# Designing a minibinder for a TIGR02530 family flagellar protein

A protein surface that mixes greasy side chains, charges and exposed backbone poses a matching problem: a binder must cover the nonpolar parts without stranding polar groups that would otherwise bond to water. Here that surface belongs to a TIGR02530 family flagellar biosynthesis protein from Eubacteriales, and the binder has 68 residues. All structures and binding effects below are model predictions, and experiments might disagree.

Target sequence: MIQRVSSAQQQTSLNKLRMASDRAAFQSILQERLEQSESVRLSRHAQQRVEQRGIEMTPSLINDISSSVDRASAKGVKDIVVISPRQAFIVNVPSRLIVTAMTTEEMKENVFTNIDGAVIL

Starting binder: QHVYDSFDGFSPEEKRLTIQAIREFIREQRRAAEAAGAELSPEEFRRRLRRFLRRRMARARRARRAAQ

Each design is compared with its parent, the best design so far.

## V3Y

Q: What does an aromatic ring do in the binder's N-terminal loop?

A: It is predicted to be tolerated, and the parent stays. Val3 rests against target Arg71 and Val119, whereas Tyr3 lies against target Ile120 and pairs with its backbone. Binder Tyr4 meanwhile loses Ile120, so the contacts seem to be traded without net gain.

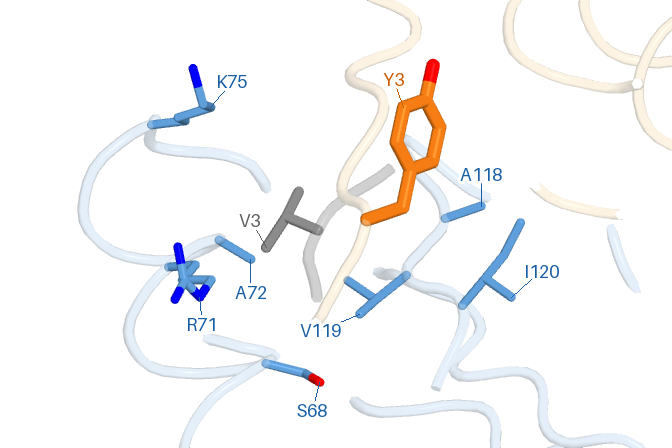
V3Y near target Arg71, Val119 and Ile120, with the old side chain gray, the new one orange and target residues blue. Here and below, any dashes link polar atoms that lie close in one sampled model; the discussion ignores those that don't recur across predictions.

## K15E/R23Y/F45K

Q: How does rearranging charge on both binder helices fare?

A: The predicted effect is negative. In the parent, Lys15 grazes target Ile115, Arg23 hydrogen-bonds to the target's Met107 backbone, and Phe45 leans on target Pro85. The mutant cannot be placed reliably. Losing arginine's hydrogen bond may matter, but no mutation is isolated.

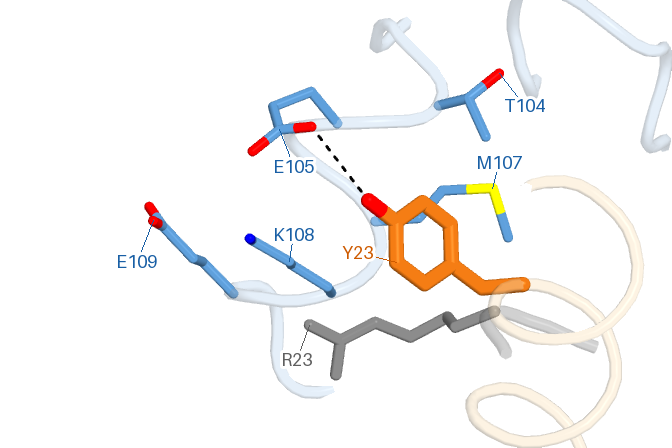
R23Y beside target Met107, Lys108 and Glu109.

## I19K/F45Y

Q: What follows from lysine in helix 1 and tyrosine in helix 2?

A: Predicted binding is weaker. The parent's Ile19 and Phe45 meet target Phe112 and Pro85 respectively, while the mutant's placement is uncertain. Putting a charge against the Phe112 ring is the likelier cost, since tyrosine largely preserves phenylalanine's shape.

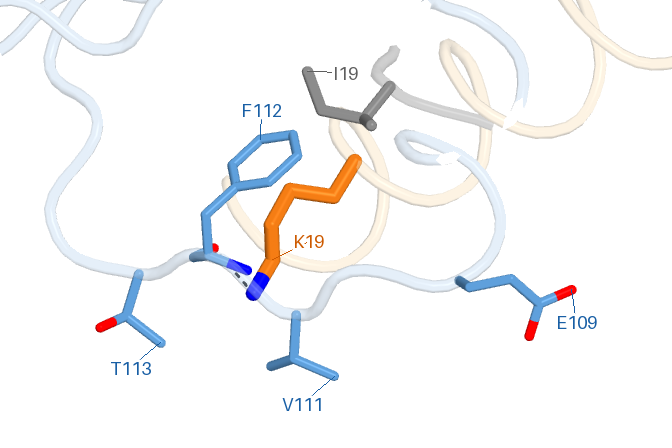
I19K near target Val111 and Phe112.

## I22G

Q: What happens when this helix 1 side chain is removed?

A: The design scores below the parent. Ile22 contacts target Ile83, and with glycine no dependable binding arrangement emerges. Glycine probably both removes hydrophobic contact and loosens the helix.

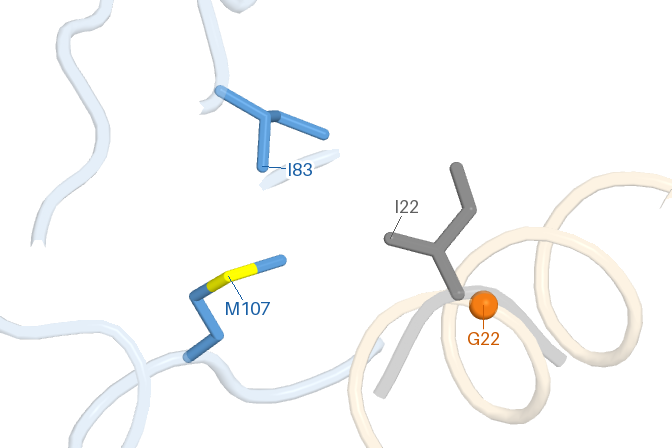
I22G near target Ile83 and Met107, with the mutant overlaid on the parent's pose.

## D8A/F45Y/R46K

Q: How does a loop alanine fare with conservative changes in helix 2?

A: The combination is predicted to be tolerated, leaving the parent in place. Asp8 has no consistent partner, and Ala8 only brushes target Asp116. Tyr45 keeps the contact with target Pro85, and Lys46, like arginine, lies along target Ile120 and Leu121. This tolerance of F45Y points further toward Lys19 as the earlier problem.

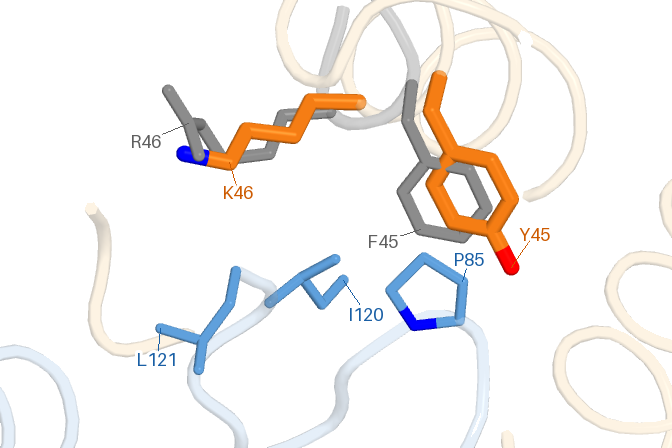
R46K and F45Y beside target Pro85, Ile120 and Leu121.

## Q1V

Q: Does valine at the binder's first position change anything?

A: It is predicted to weaken binding. Gln1 only skims target Arg71, yet the mutant has no well-defined placement. So slight a contact does not explain the result.

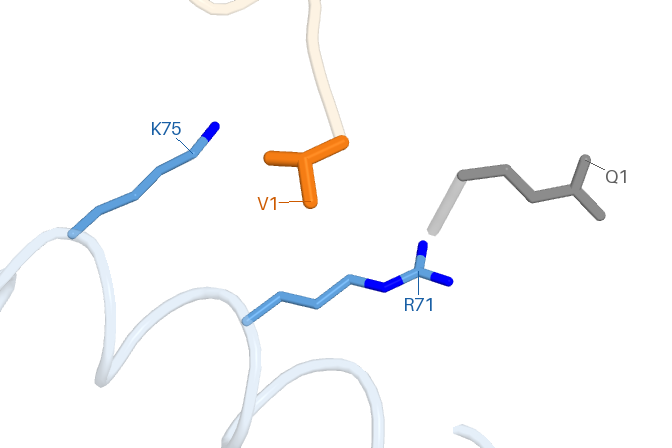
Q1V near target Arg71 and Lys75, with the mutant overlaid on the parent's pose.

## R16S/F45Y/R46E

Q: What comes of replacing two helical arginines alongside F45Y?

A: The predicted effect is positive, and this design becomes the parent. Arg16's faint contact with target Glu109 gives way to Ser16 brushing target Asn110, Val111 and Phe112. Tyr45 leaves target Pro85 and grazes Leu121, while Glu46 has no steady partner.

Elsewhere, binder His2 gains hydrogen bonds to target Asp64 and Arg71, and binder Val3 pairs with the target's Ile120 backbone, although binder Ile26 and Arg30 lose some packing. The benefit may come from this reseating, but no single mutation can be credited.

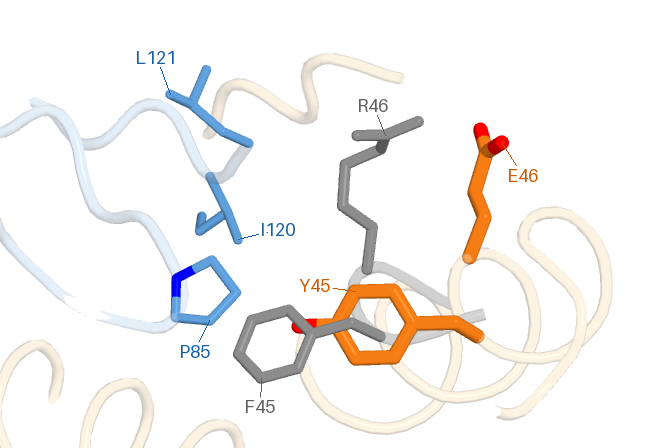
F45Y and R46E near target Pro85, Ile120 and Leu121.

## Q20R/E46Q

Q: How does adding a positive charge to helix 1 and neutralizing one in helix 2 fare?

A: It scores above the parent and is carried forward. Gln20's hydrogen bonds to the target backbone at Met107 and Asn110 give way to an Arg20 salt bridge with target Glu109. Where Glu46 was unengaged, Gln46 touches target Leu121 and hydrogen-bonds to its backbone. Leu121 ends the target chain, so an amide plausibly suits its terminal carboxylate better than another acid does. Either mutation could contribute.

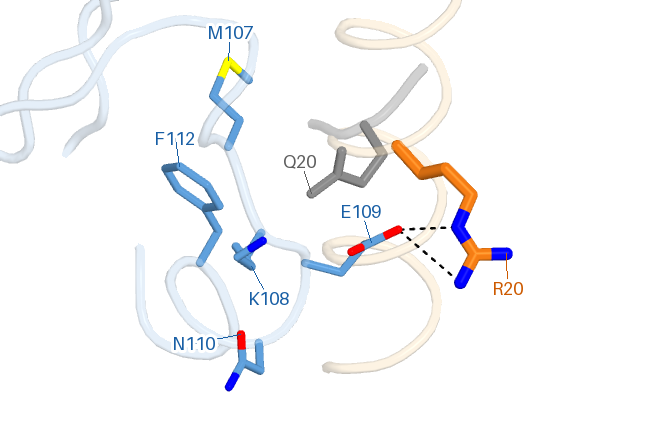
Q20R beside target Met107, Glu109 and Asn110.

## R27D/Q46E

Q: What does an acidic residue in each helix do?

A: The pair is predicted to be damaging. Arg27 forms a salt bridge with target Glu105, whereas Asp27 merely skirts target Thr104 and Lys108. Glu46 gives up glutamine's hold on target Leu121. Both changes plausibly remove useful polar partners. Glu46 was part of an earlier improvement, but may have been a passenger there.

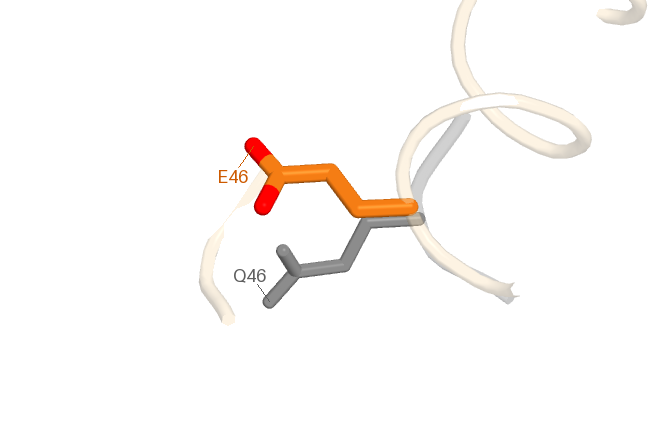
Q46E with the parent overlaid on the new pose, and no target residue near enough to draw.

## Y4P/S6P

Q: How does the N-terminal loop respond to prolines?

A: Predicted binding is far weaker. The parent's Tyr4 sits among target Ala72, Lys75, Val77, Ile80, Gly117 and Val119, while Ser6 lightly touches target Asp116 and Gly117. The mutant cannot be positioned with confidence. Proline restricts the backbone and lacks an amide hydrogen, so it may disrupt the loop's pairing with the target strand as well as removing tyrosine's contacts.

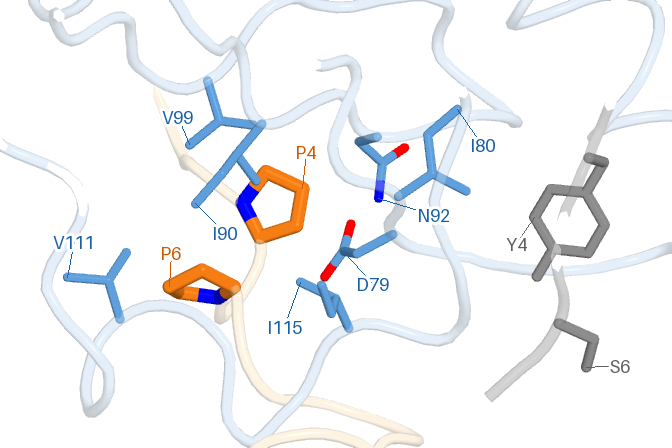
Y4P and S6P overlaid on the parent's pose, with target residues including Asp79, Ile80 and Ile115.

## F7L/R30Y

Q: What if a ring is removed from the loop and another added to helix 1?

A: The design scores far below the parent. Phe7 covers target Ile115, Asp116 and Gly117 and pairs with the Asp116 backbone. Arg30 bonds to the target's Pro85 backbone and bridges to Glu105. The mutant's placement is unresolved, and either reduced coverage or lost polar bonds could be responsible.

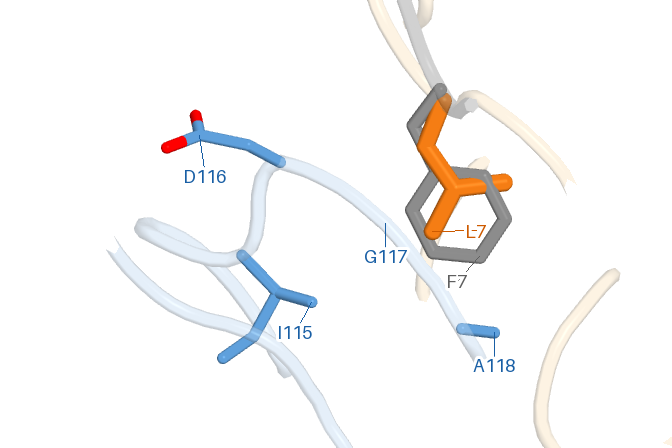
F7L beside target Ile115, Asp116 and Gly117.

## I26Y

Q: What does a larger side chain do at this helix 1 position?

A: The predicted effect is strongly negative. Ile26 rests on target Thr104, but Tyr26 meets target Met107 and the binder shifts. Its His2 loses target Val119, and its Tyr4 loses target Ile80 and a hydrogen bond to Asp116. The ring seems too bulky for the parent's arrangement, with consequences reaching the loop.

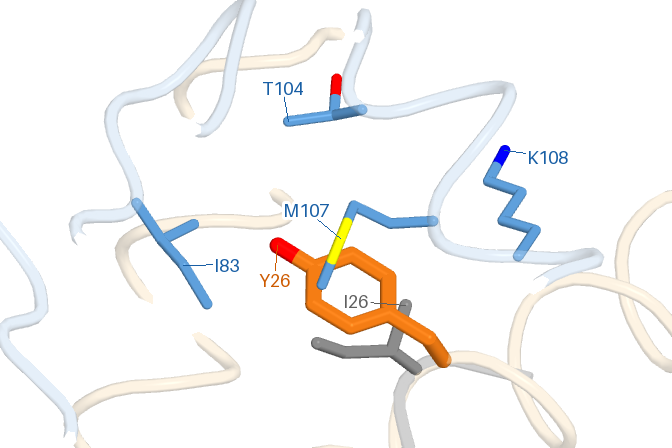
I26Y near target Thr104 and Met107, with the parent overlaid on the new pose.

## H2V/S16R/Q46L

Q: How do nonpolar residues at positions 2 and 46 fare with arginine restored at 16?

A: They are predicted to weaken binding greatly. His2 hydrogen-bonds to target Asp64, whereas Val2 makes only glancing contacts. Arg16 touches target Thr113, abandoning serine's bond to the target's Glu109 backbone. Leu46 meets target Ser84, Pro85 and Leu121 but cannot reproduce glutamine's hydrogen bond. Every mutated site loses a polar interaction, which the new packing apparently fails to repay.

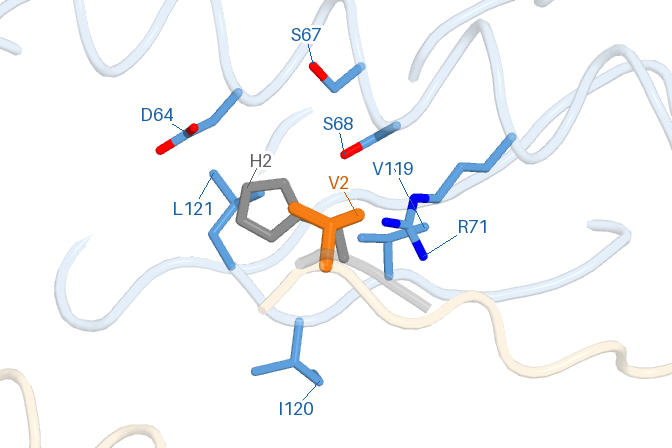
H2V near target Asp64, Arg71, Val119 and Leu121.

## F7P/R23I

Q: What follows from proline in the loop and isoleucine in helix 1?

A: Predicted binding is much weaker, and no reliable pose emerges. Proline removes the ring that Phe7 lays over target Ile115 to Gly117 and may disturb backbone pairing. Isoleucine cannot supply Arg23's bond to the target's Met107 backbone or its salt bridge with Glu109. Both positions have figured in earlier setbacks, though never alone.

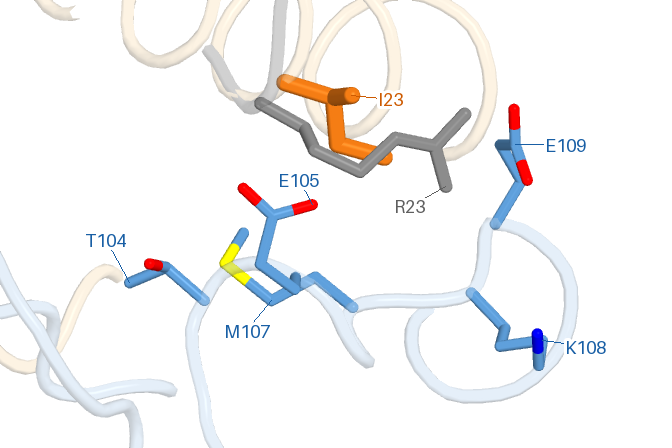
R23I near target Met107 and Glu109, with the mutant overlaid on the parent's pose.

## Y4L

Q: What does an aliphatic side chain do in place of the loop tyrosine?

A: It is predicted to be highly advantageous, giving a new parent. Leu4 keeps target Ala72, Lys75, Gly117 and Val119, but gives up Val77, Ile80 and tyrosine's hydrogen bonds to the target backbone. Binder His2 trades target Asp64 for the Ile120 backbone, binder Lys15 gains a salt bridge with target Asp116, and binder Ile19 reaches target Ile115.

Leucine plausibly lets the binder seat better while leaving the backbone free to pair, as proline may not. A longer set of contacts at one residue need not mean a better fit overall.

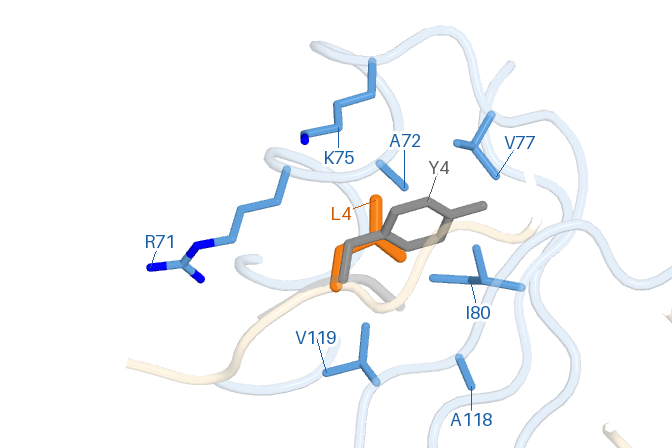
Y4L among target Ala72, Lys75, Val77, Ile80 and Val119.

## D5V/R30I

Q: How does replacing charges with branched hydrophobic residues in the loop and helix 1 fare?

A: It scores well below the parent, by a large margin. Val5 retains Asp5's backbone pairing with target Ala118. Ile30 touches target Pro85 but loses arginine's hydrogen bonds to that residue's backbone and to Thr104. The binder shifts, and its Leu4 leaves target Ala72 and Gly117. Losing Arg30's bonds is a plausible cause, although D5V may contribute.

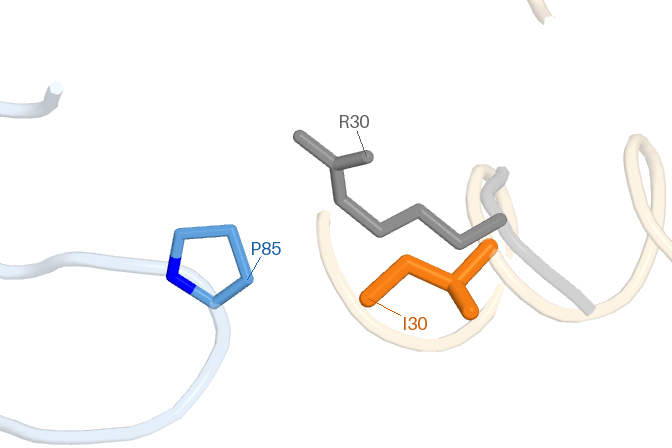
R30I beside target Pro85, with the parent overlaid on the new pose.

## The resulting design

The best design is the one produced by Y4L, carrying Y4L/R16S/Q20R/F45Y/R46Q relative to the start. Its predicted binding is far stronger, and its interface is modelled with confidence.

Final binder: QHVLDSFDGFSPEEKSLTIRAIREFIREQRRAAEAAGAELSPEEYQRRLRRFLRRRMARARRARRAAQ

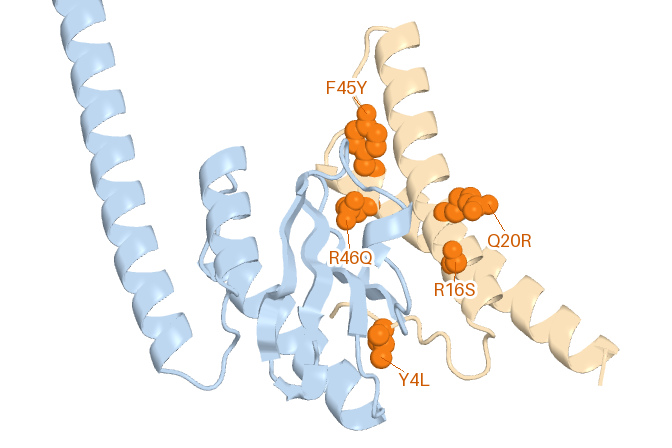
The final complex, with the target pale blue, the binder pale orange and side chains that differ from the start as orange spheres.

## What this target wants

The predictions favor a binder loop that pairs with the target backbone, through Asp5 at target Ala118 and Phe7 at target Asp116. Leucine at position 4, against target Ala72, Lys75, Gly117 and Val119, is the clearest individual gain. Histidine at 2 and an aromatic ring at 7 also appear useful, though neither is tested alone.

On helix 1, they favor aliphatic residues at binder positions 19, 22 and 26, with Ile19 covering target Phe112 and Ile115. Around these, binder Lys15 pairs with target Asp116, Arg23 bonds to the target's Met107 backbone, and Arg30 bonds to target Pro85 and Thr104.

On helix 2, they favor hydrogen-bond donors near the target's chain end. Binder Gln46 reaches the backbone of target Ile83 and Leu121, and Arg50 that of Ile120 and Leu121, while binder Leu49 and Leu53 cover Ile120.

The predictions disfavor glycine at binder position 22, tyrosine at 26 and, for unclear reasons, valine at 1. Combined mutations also caution against loop prolines, a charge at 19, acids at 27 and 46 together, and nonpolar replacements for side chains that hydrogen-bond to the target.